Engineer: The target is a bacterial cupin domain-containing protein, possibly just one domain of it: MATKESIYFNGMEVRFKLDEHDTNKQMTMFECIIDAGAKMPVPHYHESFDEAIYGIEGVVTYTIDGKETEVGPGDSAFVGRGIVHGFENRTNERIKFLAVITPGIFGPAYFTEIAAVFNAGGAPDMGKIKDILMRHGLVPVMSK

The starting binder is a nanobody: EVQLVESGGGLVQAGGSLRLSCVASGIDFDDAFLAWYRQPPGNERDWVATIFAAYIKYADSVKGRFTVSRDNAKNTLYLQMNSLEPEDTATYYCWDVSLEIWGQGTLVTVSS

Where do they meet?

Analyst: Mostly on target loops around N10, G37 to P41 and G121 to P124, plus the helical F118 and M126. Numbering runs sequentially along each chain, without an antibody scheme. In the binder's CDR1, D31 forms a salt bridge with target K39, and F33 lies against target F118, P124 and M126. In CDR2, F52 covers target K39, M40 and P41, while Y55 touches target N10, F118 and P124. All structures and binding changes here are computed predictions, not measurements.

Engineer: What does F33V do to the binder?

Analyst: It is predicted to bind more weakly than the starting design, which remains the incumbent. Valine keeps target M126 but loses F118 and P124, and the nanobody docks differently. The short side chain probably cannot span this nonpolar patch.

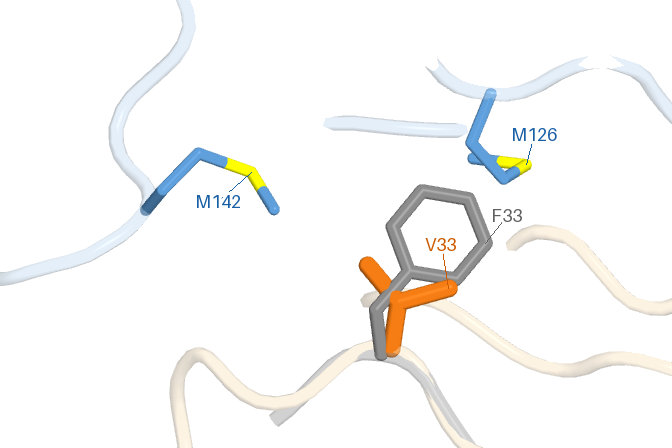
F33V near target M126 and M142, with the old binder laid onto the new pose; close-ups show the old side chain gray, the new one orange and target residues blue. Throughout, dashed lines are the polar contacts of just the one model drawn; the description keeps to bonds found in a majority of the models.

Engineer: And Y55N, in CDR2?

Analyst: Computed binding goes up, making this mutant the incumbent. Tyrosine's contacts, including a hydrogen bond to the target's F118 backbone, give way to a hydrogen bond with its N10 backbone. Binder K57 takes over the F118 bond, and binder Y37 and V97 meet target A123 and P124 respectively, though binder A54 leaves target A38. The smaller polar residue may let the surrounding surface settle closer.

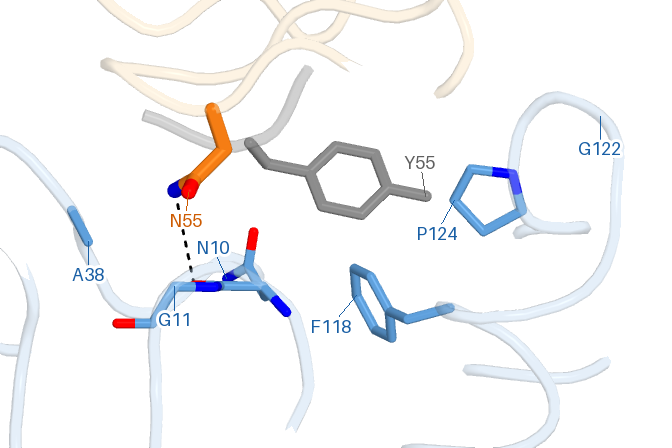
Y55N with target N10, G11, A38, F118, G122 and P124.

Engineer: With N55 in place, how does D28I fare?

Analyst: It ranks lower than the incumbent. The CDR1 aspartate only grazes target K144, whereas isoleucine rests against it. Binder V97 gains target A123 and binder E100 moves away from the like-charged target D125, but N55 loses its backbone bond. That loss, or removing a negative charge near lysine, may outweigh the gains.

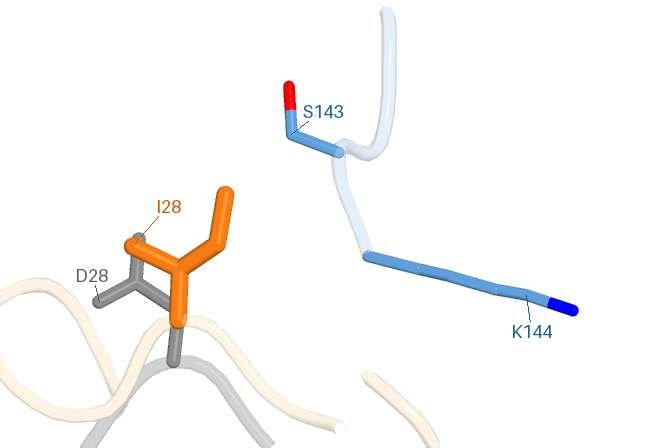
D28I beside target S143 and K144.

Engineer: What about F33Y?

Analyst: Predicted binding is essentially unchanged, so F33 stays. Tyrosine preserves the contacts with target F118 and P124 and adds P41. The ring seems to do the work, with the hydroxyl merely tolerated.

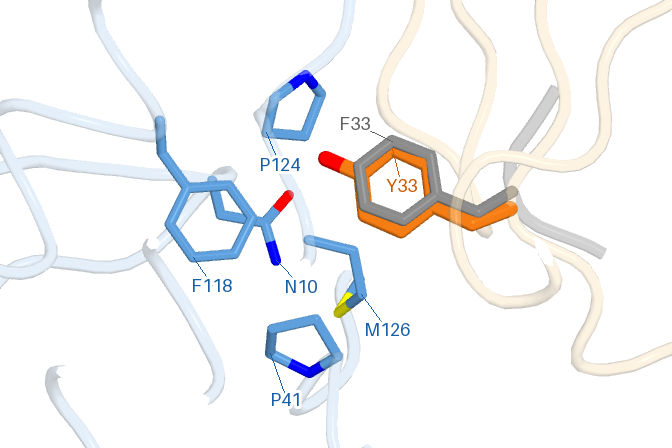
F33Y among target N10, P41, F118, P124 and M126.

Engineer: And F33R at the same position?

Analyst: That is expected to reduce affinity sharply. The mutant has no reliable docking arrangement, so its contacts cannot be read. Plausibly, a charge is costly where phenylalanine meets the nonpolar target F118 and P124.

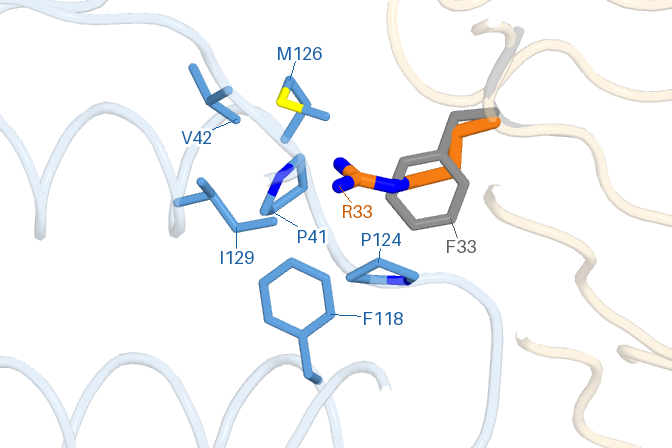
F33R laid onto the incumbent's pose, near target P41, V42, F118, P124, M126 and I129.

Engineer: How does N55P compare?

Analyst: It is predicted to bind more weakly. Proline has no hydrogen-bond donor and only brushes target N10 and G11, so the bond to the N10 backbone disappears. Binder A53 also leaves target K39, perhaps because proline constrains the loop.

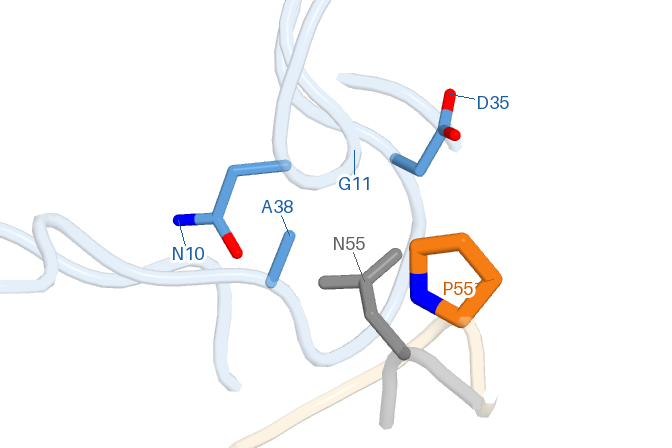
N55P with target N10, G11, D35 and A38.

Engineer: What happens with F52M?

Analyst: Computed binding goes down. Methionine retains target K39 and P41 but loses M40. Binder N55 stays against target N10, exchanging its backbone hydrogen bond for another to that residue. A flat ring probably covers this loop better than a flexible chain.

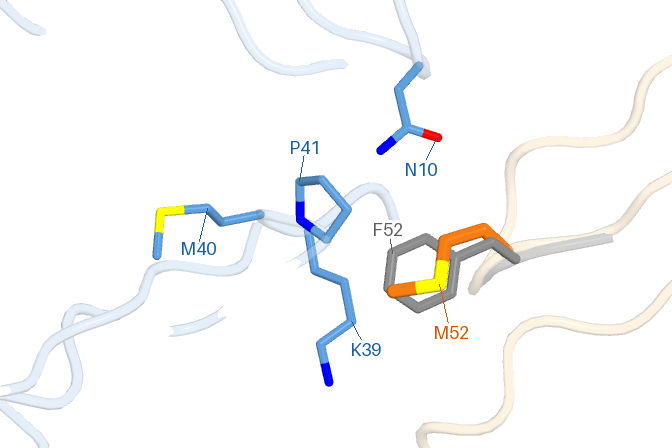
F52M with target N10, K39, M40 and P41.

Engineer: And N55F?

Analyst: It ranks far lower, and its placement on the target is uncertain. Phenylalanine cannot replace asparagine's hydrogen bond to target N10. Size alone seems an incomplete explanation, since the starting tyrosine docks here, but tyrosine has a hydroxyl to bond with and phenylalanine has none.

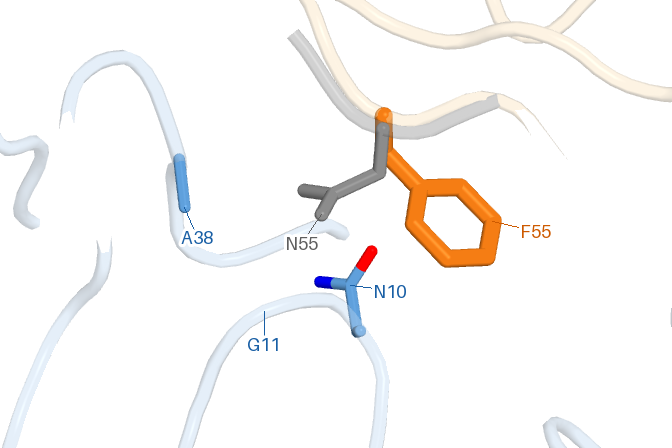
N55F laid onto the incumbent's pose, near target N10, G11 and A38.

Engineer: What does F33N give?

Analyst: A steep fall in computed binding, with no dependable pose. Small, polar asparagine is presumably a poor substitute for the ring against target F118 and P124. Of the residues tried here, only the aromatic ones hold up.

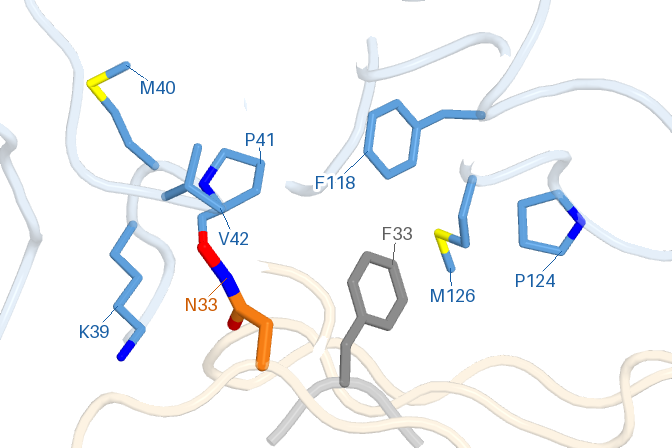
F33N with target K39, M40, P41, V42, F118, P124 and M126.

Engineer: What about S98Y, in CDR3?

Analyst: It is expected to enhance affinity, and Y55N+S98Y becomes the incumbent. Serine hardly reaches target M126 and M142. Tyrosine lies against both methionines and P41, and hydrogen-bonds to the P41 backbone. Binder V97 also gains target M126, while binder A53 loses target K39. The ring appears to fill a nonpolar space while placing its hydroxyl beside a backbone partner.

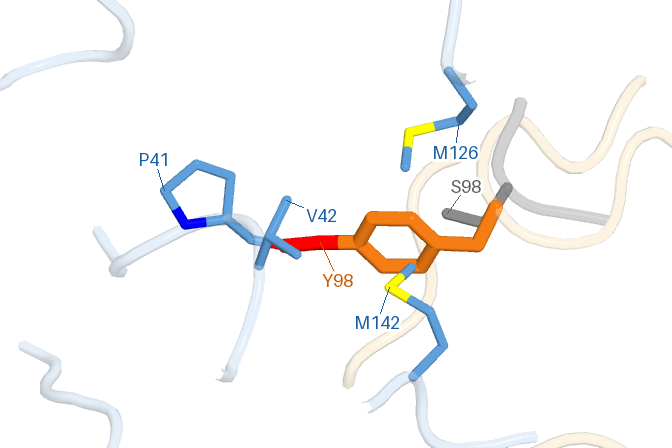
S98Y among target P41, V42, M126 and M142.

Engineer: On that background, what does K57E do?

Analyst: It ranks about level, so K57 is retained. The CDR2 lysine hydrogen-bonds to the target's F118 backbone, while glutamate makes no lasting contact. That bond apparently adds little, perhaps because water can satisfy the same groups.

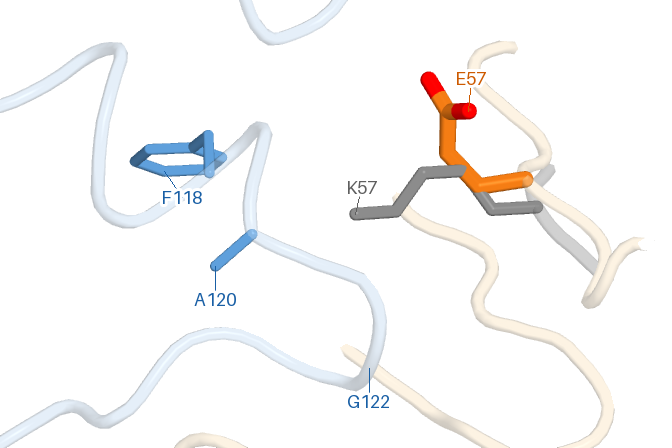
K57E near target F118, A120 and G122.

Engineer: And Y98F?

Analyst: It is predicted to bind much more weakly. The ring keeps target P41, M126 and M142 and adds V42, but the backbone hydrogen bond is gone. Elsewhere, binder F33 loses target F118, Y37 loses target A123, and A54 loses a backbone bond with target G37. New contacts from binder W47 and A53 do not compensate. Only a hydroxyl is removed, which suggests it helps position the wider interface.

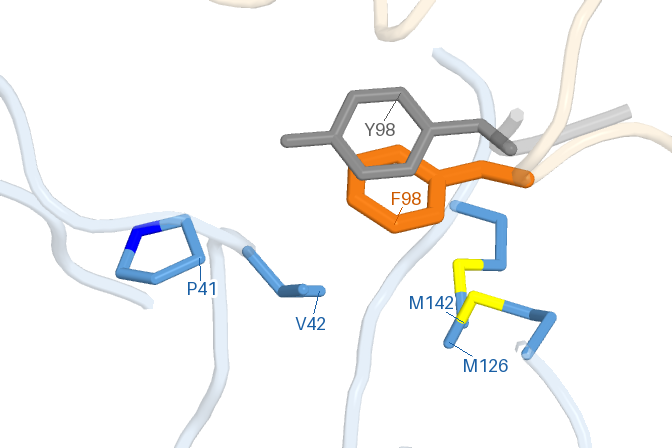
Y98F with target P41, V42, M126 and M142.

Engineer: How about V97T next door?

Analyst: Computed binding holds steady, and V97 stays. Threonine keeps target P124 and M126 and picks up A123, which binder Y37 gives up. Its valine-like branched shape probably matters more than its added polarity.

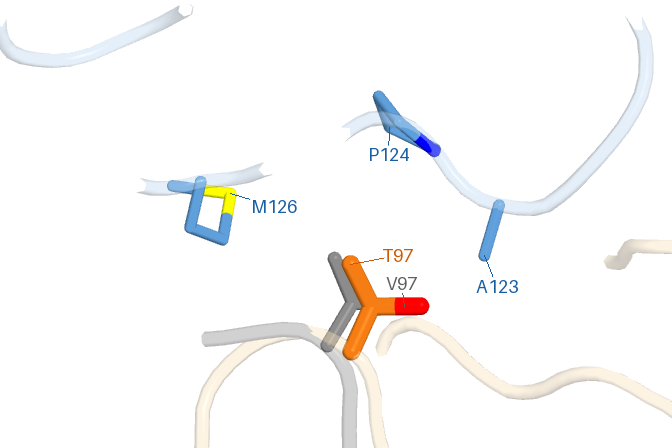
V97T beside target A123, P124 and M126.

Engineer: What does Y98D do?

Analyst: It is expected to reduce affinity greatly, and no trustworthy pose emerges. Aspartate is probably too short to reproduce tyrosine's bond to target P41, and would put a charge beside the two target methionines.

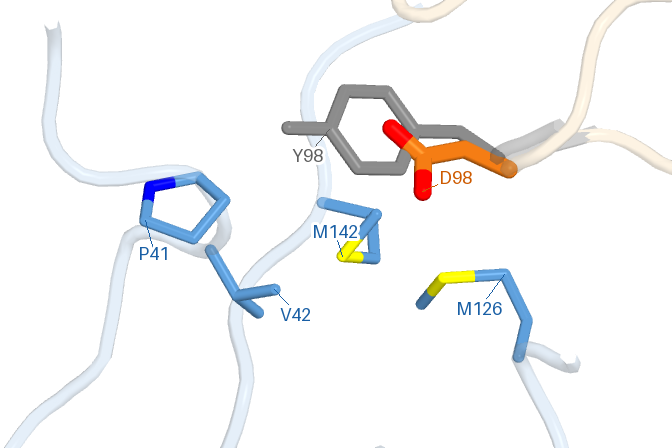
Y98D laid onto the incumbent's pose, near target P41, V42, M126 and M142.

Engineer: And T50L, in CDR2?

Analyst: That mutant ranks lower. Threonine just skims target G122 and A123, whereas leucine presses against A123 and P124. The added contact does not explain the decline, though crowding of this loop is possible.

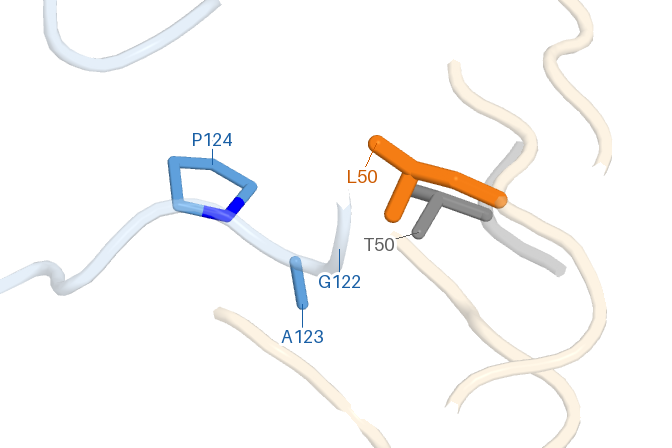
T50L beside target G122, A123 and P124.

Engineer: What is the result of V97F?

Analyst: Computed binding drops sharply. Phenylalanine keeps target P124 and M126 and displaces binder Y37 as a partner of target A123. Binder W47 gains target A123, A53 regains target K39, and E100 moves away from target D125. These contacts hardly account for the drop. Since threonine is tolerated, excess bulk is a reasonable guess.

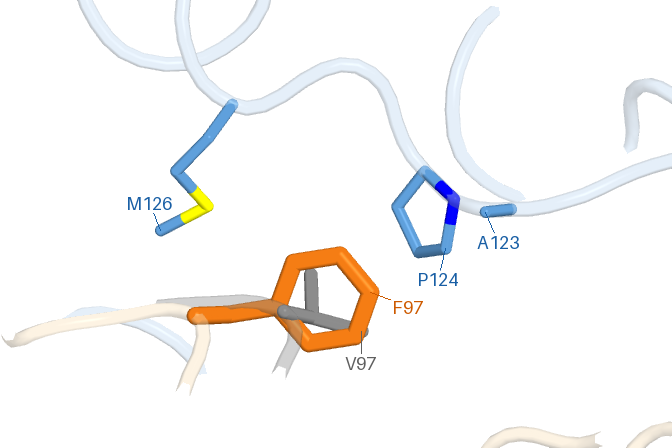
V97F with target A123, P124 and M126.

Engineer: And I27V, in CDR1?

Analyst: No real change in affinity is predicted, so I27 stays. Neither side chain touches the target consistently, so trimming one carbon presumably leaves the interface alone.

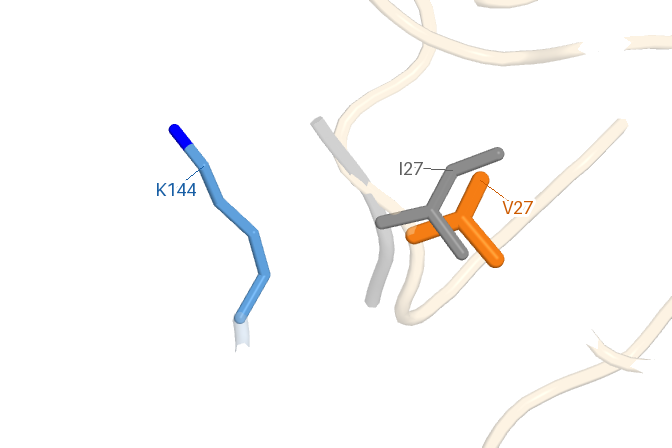
I27V with target K144.

Engineer: How does Y98L fare?

Analyst: It is predicted to bind far more weakly. Leucine keeps only target M126, losing M142, P41 and the backbone bond. Binder A53 regains target K39 and E100 leaves target D125, but that is not enough. Together with phenylalanine, this suggests nonpolar bulk alone is insufficient here.

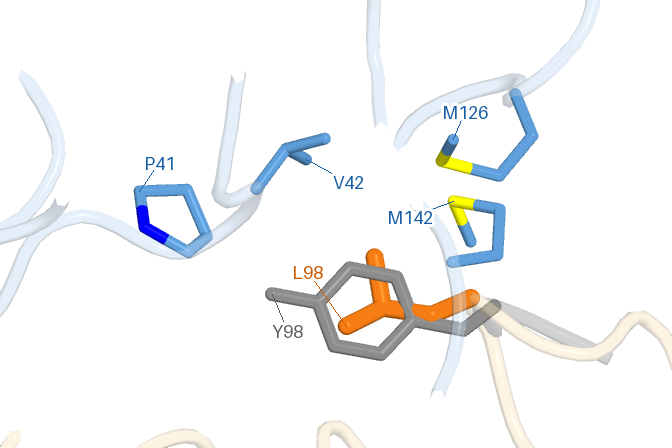
Y98L with target P41, V42, M126 and M142.

Engineer: Which design ranks highest overall?

Analyst: Y55N+S98Y, which is predicted to bind much more tightly than the start, with a confidently modelled interface. Its sequence is: EVQLVESGGGLVQAGGSLRLSCVASGIDFDDAFLAWYRQPPGNERDWVATIFAANIKYADSVKGRFTVSRDNAKNTLYLQMNSLEPEDTATYYCWDVYLEIWGQGTLVTVSS

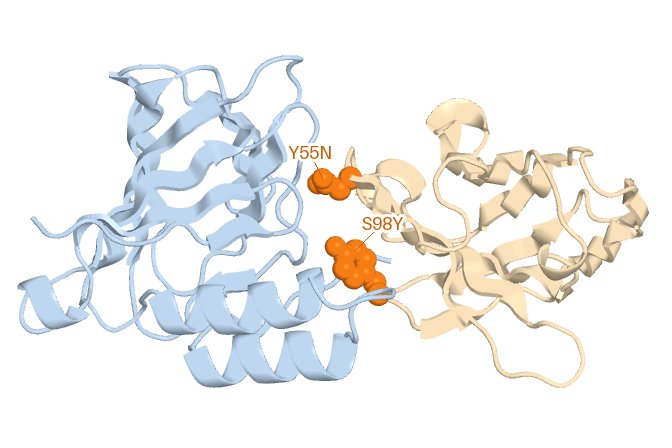
The whole final complex, with the target pale blue, the binder pale orange and the side chains that differ from the start as orange spheres.

Engineer: So what does this target want from a binder?

Analyst: The predictions favor aromatic cover for its nonpolar patches, combined with well-placed hydrogen bonds to its loop backbone. Binder position 98 needs tyrosine, with its ring against target P41, M126 and M142 and its hydroxyl within reach of the P41 backbone. Position 33 suits phenylalanine or tyrosine against target F118 and P124, and position 52 prefers phenylalanine to methionine over target K39 to P41. At position 55, asparagine bonded to target N10 does best, while position 97 suits a compact valine or threonine. The salt bridge from binder D31 to target K39 persists, though no mutation tests it, and positions 27 and 57 tolerate the changes tried.

They argue against small or charged residues at 33, removing the ring or hydroxyl at 98, proline or phenylalanine at 55, isoleucine at 28, and extra bulk at 50 or 97. Added contact seems to help only when the side chain fits and leaves its neighbors' interactions largely intact.